Engineer: The target is the ribosomal processing cysteine protease Prp from Clostridiaceae, possibly just one domain of it.

Target sequence: MINIVFTKKHNCFVSFNINGHAGFSEEGYDVVCSAVSALAYTFANGITEIVGANAEISICDGFLSLDLKNEAVSNIEKCQILMKTMLSGMQNMEINYGDYIKVEIEEVQ

Starting nanobody, numbered sequentially along the chain: QVQLQESGGGLVQAGGSLRLSCAVSGITVSDAYMYWYRQAPGKQRELVAIINVYGITRYADSAKGRFTISRDNTKNTVYLQMDNLKPEDTAVYYCNAINVEGQYWGQGTQVTVSS

The predicted pose of the binder on its target:
């Protein structure tokens, strides 16, 4: 199961966290993991390269997170279209891969 | 304030049918991904069905061919038609919505299927 969690703070999306135990195998192609990775990197690049936001990104085996905790409010606001579009894209993937993908929103103070 | 209110649960004999309703206020059901989940005693909550903003649906393997998710945009309500019910379908059923503004849960409705 790949768990995709978007975090809201003060009515804005400020992070996403992708964590999965579906094996990524270099010997074999995993369509679900490849699709999630393609979306995640596309929107991470939009945040860091197109908006130019200062995002904290962590990548390791079966894990990808992006966090705007150290970014200015004005740049967090500029990222909201990207965050919402990524959310929508990940939810569309639940239609095709809902046995492998779960999308959630968490709200923090 | 967003509210999701499930109804239509109850006790039914195996082989019977129930229709669950999720009345939604505060958001528009056609702008959200709508989900049905269920949780049996001592088990983890599991997905039952999805309907997306385009009306495309997905069912868990345990629900395929027996359950139908639908929505009525004029009543802002989502339904789960459950046919050929089995004792294994006994659970609390939850309505869940995710739109671009947030995630929302109903309180759940109990479905009990007796043999």
């Amino acid at each position: 199961m790949i768990n995709i969690v978007f975090t809201k703070k003060h009515n804005c999306f400020v992070s996403f966290n992708i964590n999965g135990h579906a094996g990524f195998s270099e010997e074999g192609y995993d369509v679900v993991c490849s699709a999630v990775s393609a979306l995640a990197y596309t929107f991470a690049n939009g945040i860091t390269e197109i908006v130019g936001a200062n995002a904290e990104i962590s990548i390791c085996d079966g894990f990808l997170s992006l966090d705007l905790k150290n970014e200015a409010v004005s740049n967090i606001e500029k990222c909201q279209i990207l965050m919402k579009t990524m959310l929508s894209g990940m939810q569309n993937m639940e239609i095709n891969y809902g046995d492998y993908i779960k999308v959630e929103i968490e709200e923090v103070q | 304030q967003v509210q999701l209110q499930e109804s239509g649960g109850g006790l039914v004999q195996a082989g019977g049918s129930l229709r669950l309703s999720c009345a939604v206020s505060g958001i528009t059901v056609s702008d959200a991904y709508m989900y049905w989940y269920r949780q049996a005693p001592g088990k983890q909550r599991e997905l039952v069905a999805i309907i997306n903003v385009y009306g495309i649906t997905r069912y868990a393997d345990s629900a395929k061919g027996r359950f139908t998710i639908s929505r009525d945009n004029t009543k802002n309500t989502v339904y789960l038609q459950m046919d050929n019910l089995k004792p294994e379908d006994t659970a609390v059923y939850y309505c869940n919505a995710i739109n671009v503004e947030g995630q929302y849960w109903g309180q759940g409705t109990q479905v009990t299927v007796s043999s």

Analyst: Every structure and outcome here comes from computational prediction, with nothing measured in an experiment.

Engineer: Is N52D in the binder's CDR2, together with Q103N in CDR3, a favourable change?

Analyst: No, it is predicted to be strongly unfavourable. In the starting design, our template, the binder's Asn52 rests against the target's Ile95, and its Gln103 hydrogen bonds to the backbone of the target's Ile105. The variant has no reliable placement on the target. A charge beside hydrophobic Ile95 may be costly, but either replacement could be responsible.

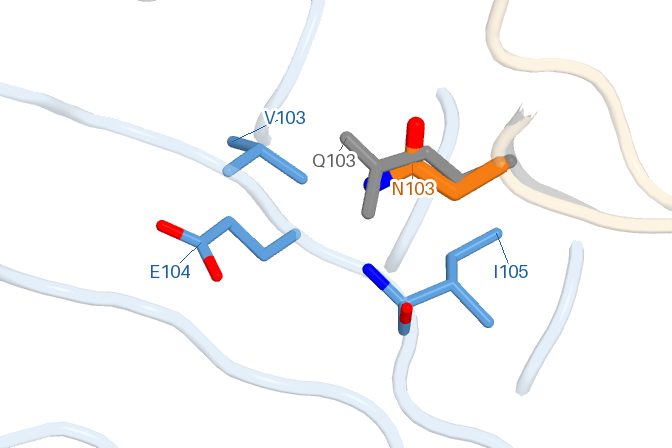
Q103N is shown near the target's Val103, Glu104 and Ile105, with the old side chain gray, the new one orange and target residues blue. Here and below, any dashes link polar atoms that lie close in one sampled model; the description keeps to bonds found in a majority of the models.

Engineer: Does binding get worse or better with I50H in CDR2?

Analyst: Much worse, most likely. The binder's Ile50 lies against Glu94 and Ile95 on a target helix, and with histidine the model cannot settle on a complex. This replacement comes alone, so I infer that a flat, polar ring suits the spot poorly compared with a branched hydrocarbon. The template stays.

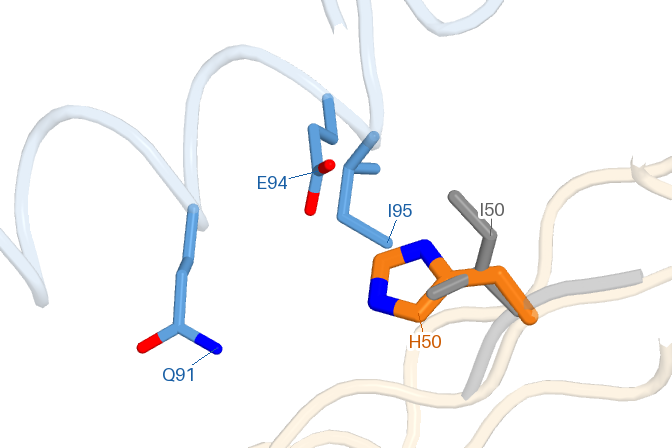
I50H is shown with the target's Gln91, Glu94 and Ile95.

Engineer: What about Y35S in CDR1? Worth it?

Analyst: Probably not; binding is predicted to fall sharply. The binder's Tyr35 hydrogen bonds to the target's Gln91 and Glu94 and also leans on Glu94. The variant's position is uncertain. Serine keeps a hydroxyl, but presumably holds it too far from those partners and leaves a gap where the ring sits. We keep tyrosine.

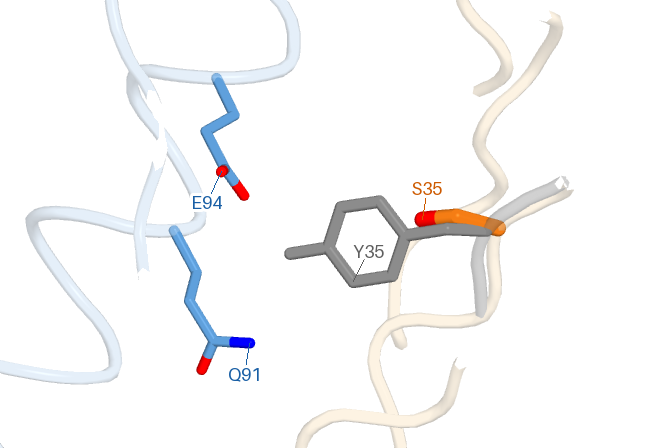
Y35S is shown with the target's Gln91 and Glu94.

Engineer: Would V29F in CDR1 with N52S in CDR2 be favourable?

Analyst: Yes, a gain is predicted, and this becomes the template. The binder's residue 29 has no consistent target contact in either form, while Ser52 touches the target's Ile95 as asparagine does. The binder's Tyr33 gains packing against Ile95 and gives up packing against the target's Asn92, though it hydrogen bonds there. The smaller serine may make room for that ring, or Phe29 may support the loop; the pair can't be separated.

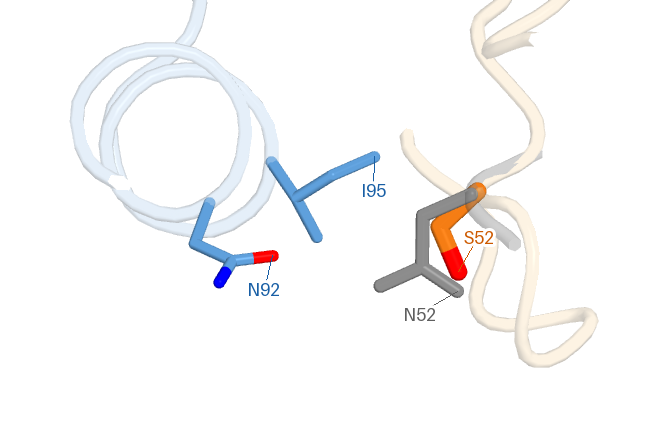
N52S is shown with the target's Asn92 and Ile95.

Engineer: Is binding worse or better with Y33F in CDR1 and E101L in CDR3?

Analyst: Far worse, most likely. The binder's Tyr33 covers the target's Gln91 and Ile95 and hydrogen bonds to Asn92, while its Glu101 uses its backbone to bond with the target's Lys8. No dependable complex emerges. The variant removes a hydroxyl and a negative charge together, so I can't blame either one. The template is unchanged.

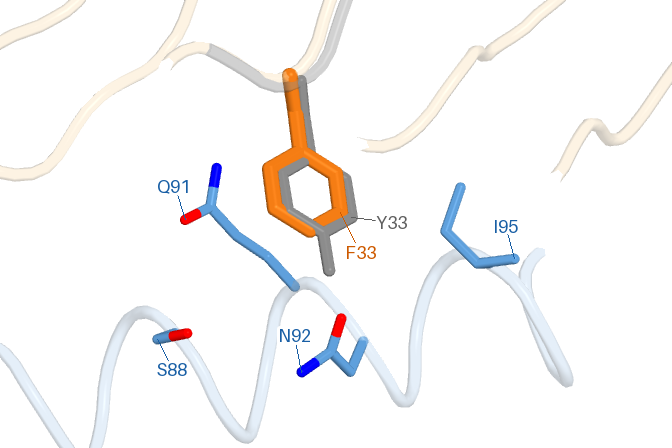
Y33F is shown with the target's Gln91, Asn92 and Ile95.

Engineer: Is R58K in CDR2, along with E101L, worth it?

Analyst: Probably not; a large drop is predicted. The binder's Arg58 hydrogen bonds to the target backbone at Ile95 and Asn96, lies against Ile95, Tyr97 and Gly98, and forms a salt bridge with Asp99. The variant finds no clear position. Lysine keeps the charge but lacks arginine's broad group of hydrogen-bond donors, which may matter at this helix end. E101L is an equal suspect, and neither carries forward.

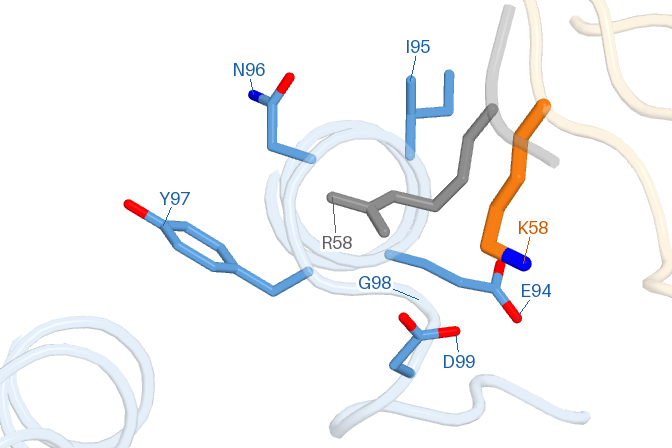
R58K is shown with the target's stretch from Glu94 to Asp99.

Engineer: Do V100L and G102F, both in CDR3, make a favourable change?

Analyst: No, they are predicted to be very unfavourable. The binder's Val100 sits against the target's Lys84, and its Gly102 only grazes the target's Lys8 and Ile105. The model cannot place the variant with confidence. Both replacements add bulk, which might crowd the loop, and losing glycine also restricts the backbone. The template stays.

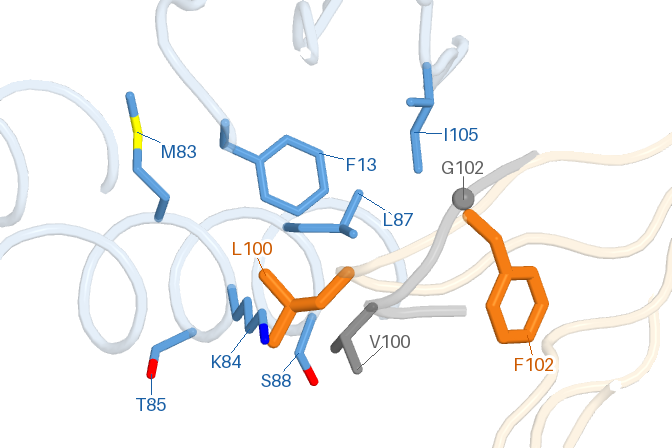
V100L and G102F are shown with target residues including Lys84, Leu87 and Ile105.

Engineer: Does Y33L in CDR1 with I56L in CDR2 make binding worse or better?

Analyst: Much worse, most likely. The binder's Tyr33 and Ile56 both touch the target's Ile95, and Tyr33 also meets Gln91 and Asn92. With two leucines, the arrangement is unresolved. Leucine is hydrophobic too, so shape may be the issue: a flat ring goes at one position and the branch point moves at the other. We keep neither.

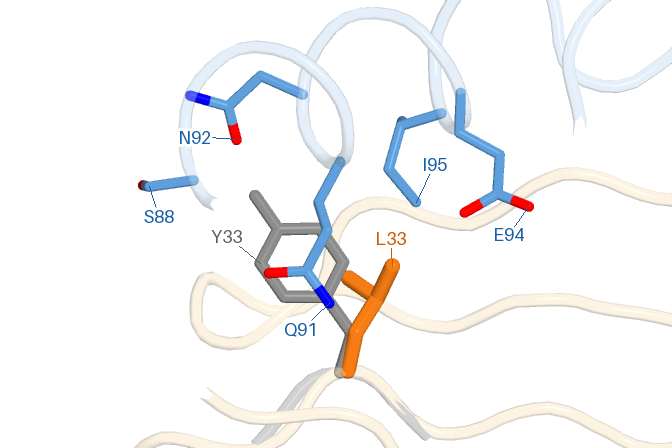
Y33L is shown with the target's Gln91, Asn92 and Ile95.

Engineer: How about S52E and R58K, both in CDR2? Worth it?

Analyst: Probably not; binding is expected to drop steeply. The binder's Ser52 adjoins the target's Ile95, and its Arg58 ties the helix end to the target's Asp99. No trustworthy complex is predicted. Both variants with an acid at 52 fare badly, as do both with Lys58, but each contains another replacement, so these remain suspicions. The template stands.

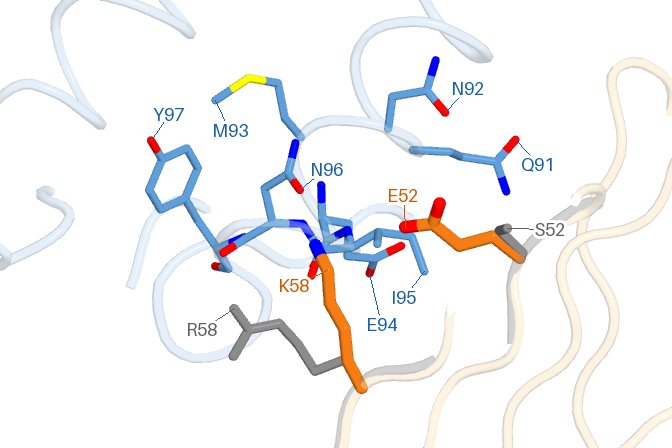
R58K and S52E are shown with target residues including Asn92, Ile95 and Asn96.

Engineer: Is Y33F in CDR1 with Q103D in CDR3 favourable?

Analyst: Yes, it is predicted to be strongly favourable, and it becomes the template. The binder's Phe33 loses the hydrogen bond to the target's Asn92 but packs against Gln91, Asn92 and Ile95. Its Asp103 keeps glutamine's backbone hydrogen bond and packing with the target's Ile105, and its Val100 gains a backbone hydrogen bond to the target's Lys8.

The short carboxylate may seat CDR3 better against the target's strand, though neither replacement can claim the gain alone. The hydroxyl at 33 is evidently dispensable here, which shifts suspicion toward E101L in the earlier pairing.

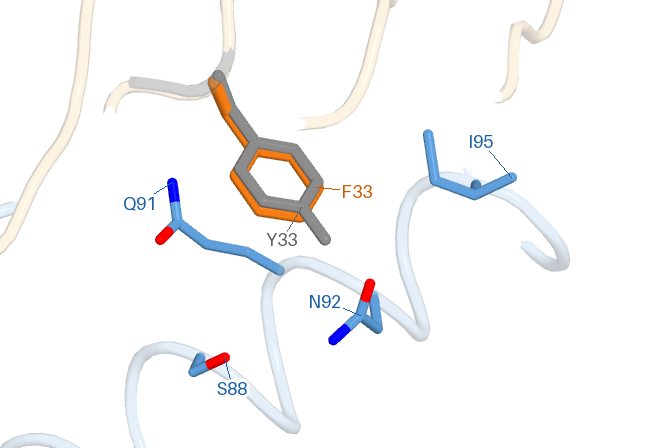
Y33F is shown with the target's Ser88, Gln91, Asn92 and Ile95.

Engineer: Worse or better with G102S in CDR3?

Analyst: Far worse, most likely. Like glycine, the binder's Ser102 only brushes the target's Ile105. Nearby, the binder's Val100 loses its backbone bond to the target's Lys8 and picks up contact with Leu87, while the binder's Glu101 gains a salt bridge to Lys8. Those additions don't compensate. I infer that glycine allows a loop shape that even a small side chain disturbs, so it stays.

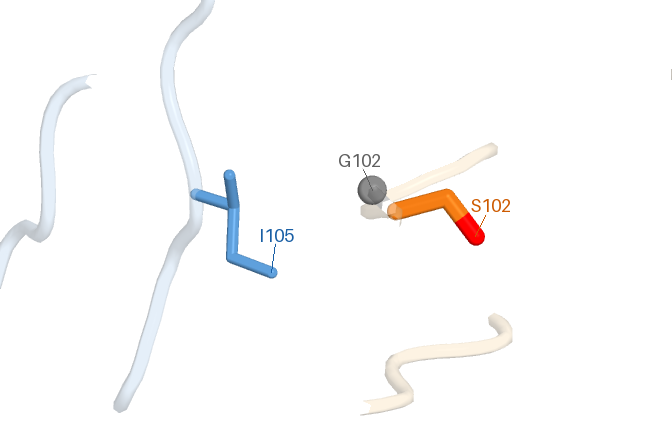
G102S is shown with the target's Ile105.

Engineer: Is it worth making Y35F in CDR1 and R58T in CDR2?

Analyst: Probably not; a large loss is predicted, and the variant has no well-defined position. Phenylalanine cannot make the hydrogen bonds from the binder's Tyr35 to the target's Gln91 and Glu94. Threonine is short and uncharged, so it cannot replace the salt bridge from the binder's Arg58 to the target's Asp99. Either loss might be enough, and the template keeps both residues.

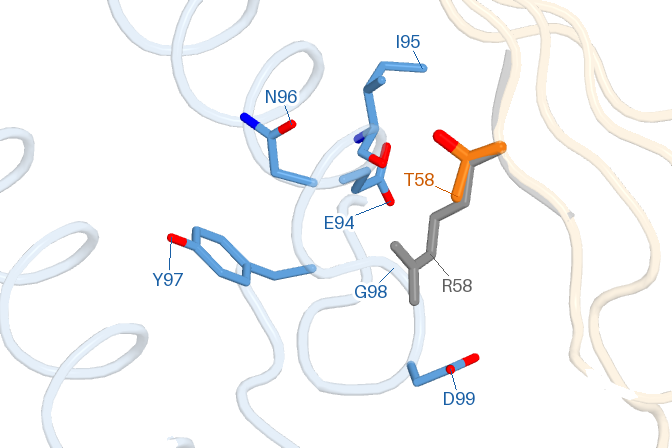
R58T is shown with the target's Ile95, Asn96, Tyr97 and Asp99.

Engineer: Would I56S in CDR2 plus E101Y in CDR3 be a favourable change?

Analyst: No, it is predicted to be unfavourable. The binder's Ser56 still touches the target's Ile95, and its Tyr101 keeps the backbone bond to the target's Lys8. However, its Val100 trades its own bond to Lys8 for contact with the target's Leu87, as with G102S. That shift, or less hydrophobic cover for Ile95, may explain the decline. The template stays.

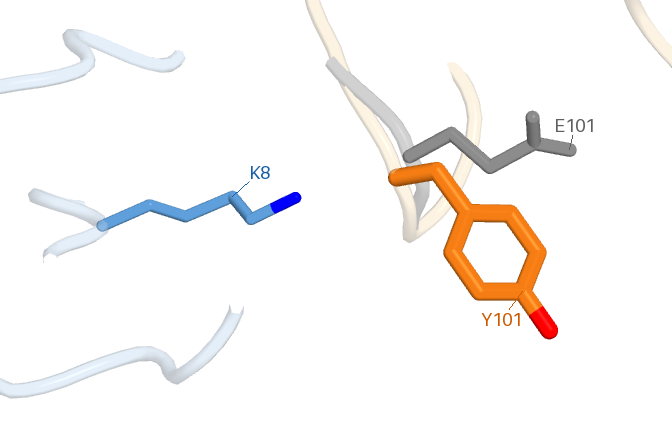
E101Y is shown with the target's Lys8.

Engineer: Do V100I and E101D in CDR3 leave binding worse or better?

Analyst: Worse, most likely. The binder's Ile100 and Asp101 keep both backbone hydrogen bonds to the target's Lys8, and Ile100 meets the target's Lys84 just as valine does. The contacts don't explain the loss, and these conservative replacements are not carried forward.

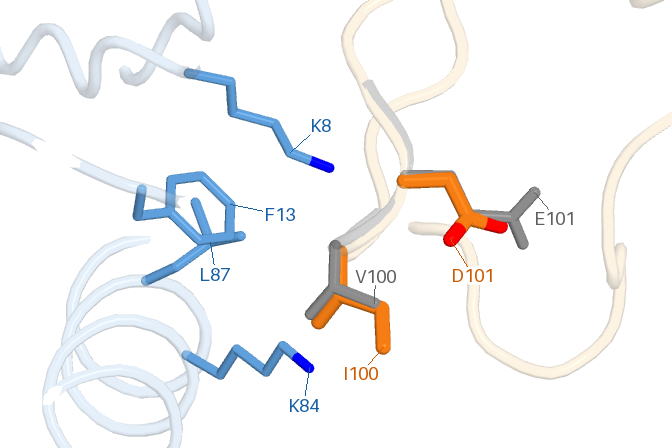
V100I and E101D are shown with the target's Lys8, Phe13, Lys84 and Leu87.

Engineer: Consider I56M in CDR2 with D103W in CDR3. Worth it?

Analyst: Probably not; binding is predicted to fall a long way. In the template, the binder's Ile56 rests on the target's Ile95, and its Asp103 bonds to the target's Ile105 backbone. The variant's placement is unreliable. Bulky tryptophan lacks an oxygen to accept a hydrogen bond, and flexible methionine may fit less snugly. Either could contribute, and we keep neither.

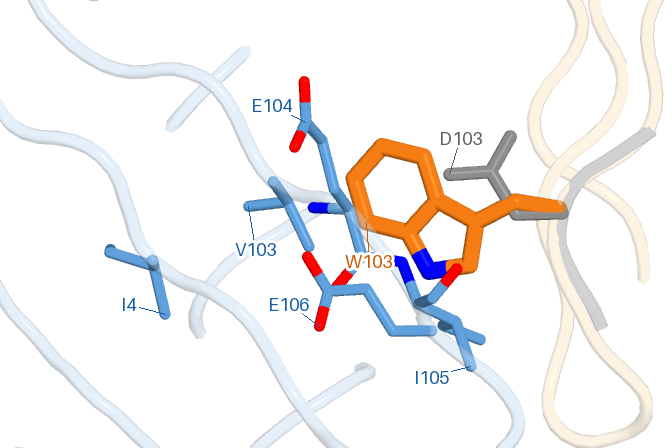
D103W is shown with the target's strand from Val103 to Glu106.

Engineer: Are D103S and Y104I in CDR3 favourable together?

Analyst: No, the prediction is strongly unfavourable. The binder's Ser103 still touches the target's Ile105 but loses the hydrogen bond to its backbone. The binder's Tyr104 has only marginal contact with the target's Glu107, and isoleucine has no lasting contact. Serine may be too short to make that bond, although Tyr104 could also be supporting the loop. The template is unchanged.

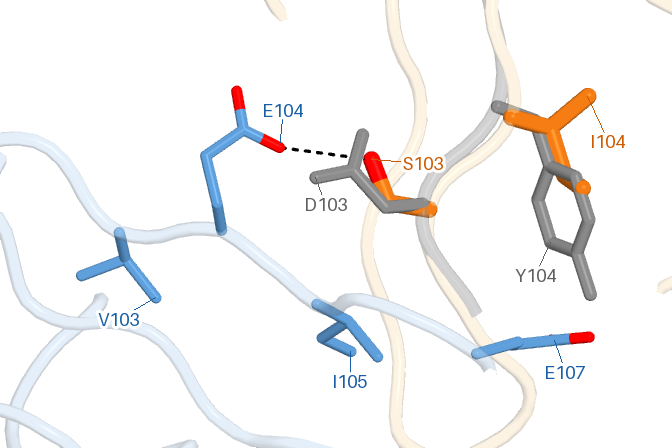
D103S and Y104I are shown with target residues including Ile105 and Glu107.

Engineer: Does binding get worse or better with Y54K in CDR2?

Analyst: Better, most likely, and this becomes the template. Neither tyrosine nor lysine at the binder's position 54 touches the target consistently, so direct contacts don't account for the gain. The target has more acidic than basic residues, and a positive charge could help at a distance, but that is speculation.

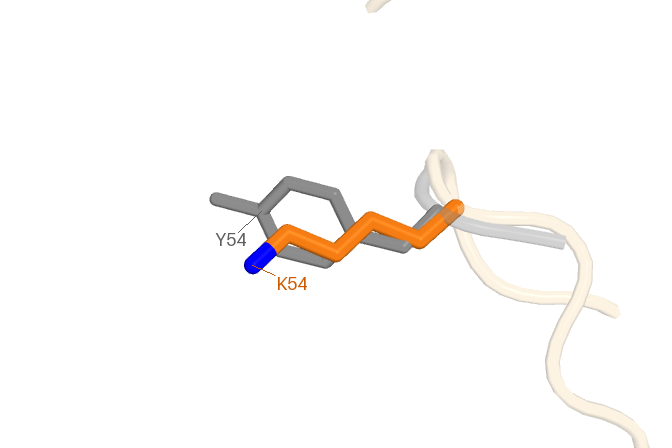
Y54K is shown, with no target residue close enough to be drawn.

Engineer: What about R58P in CDR2 with D103T in CDR3? Worth it?

Analyst: Probably not; a steep fall is predicted, with no convincing complex. Proline cannot supply the bonds from the binder's Arg58 to the target's Ile95, Asn96 and Asp99, and it may distort the binder's backbone. Threonine may miss the bond from the binder's Asp103 to the target's Ile105. Their shares can't be separated, and the template stays.

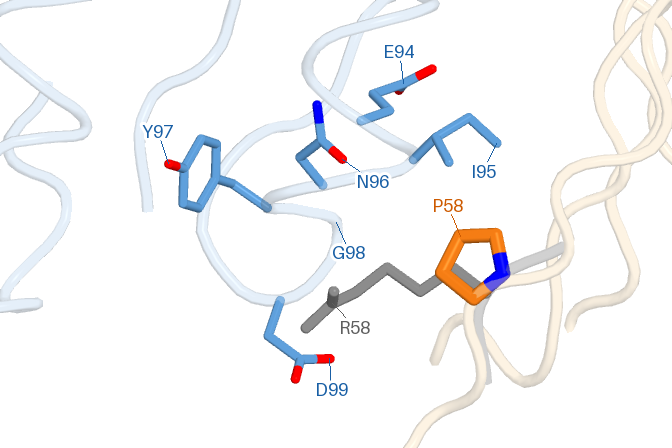
R58P is shown with the target's Ile95, Asn96, Tyr97 and Asp99.

Engineer: Which design comes out best overall?

Analyst: The one carrying V29F, Y33F, N52S, Y54K and Q103D. It is predicted to bind far better than the start, with a confidently modelled interface.

Final sequence: QVQLQESGGGLVQAGGSLRLSCAVSGITFSDAFMYWYRQAPGKQRELVAIISVKGITRYADSAKGRFTISRDNTKNTVYLQMDNLKPEDTAVYYCNAINVEGDYWGQGTQVTVSS

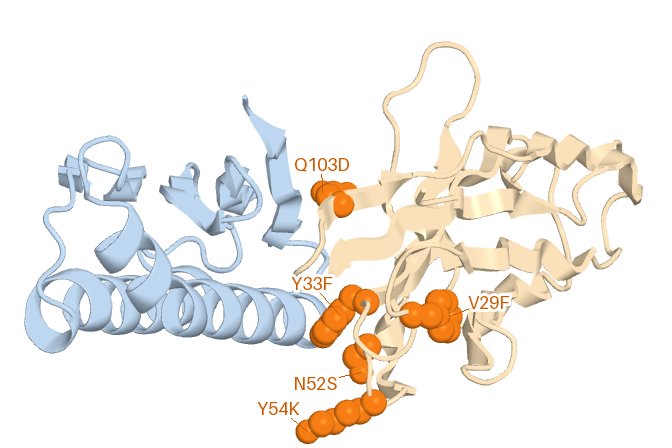
The final complex is shown with the target pale blue, the binder pale orange and the side chains that differ from the start as orange spheres.

Engineer: So what does this target want from a binder?

Analyst: The predictions favour close cover of the target's helix around Gln91 and Ile95. The binder supplies an aromatic ring at 33, isoleucines at 50 and 56, and a small neutral serine at 52. Its Tyr35 hydrogen bonds to the target's Gln91 and Glu94, and its Arg58 links the helix end to the target's Asp99.

In CDR3, they favour keeping the binder's Ile98 against the target's Gln91 and Ile105, although no variant tests it. The binder's Val100 and Glu101 hold the target's Lys8 through their backbones, Gly102 appears to permit that shape, and Asp103 bonds to the target's Ile105 backbone. Away from the interface, lysine is preferred to tyrosine at the binder's position 54.

The clearest things to avoid in the binder are histidine at 50, serine at 35 and serine at 102, each predicted to be very costly alone. Acids at 52, replacing Arg58 or Glu101, and extra bulk at 100 or 103 also look unfavourable, though that evidence comes only from paired replacements.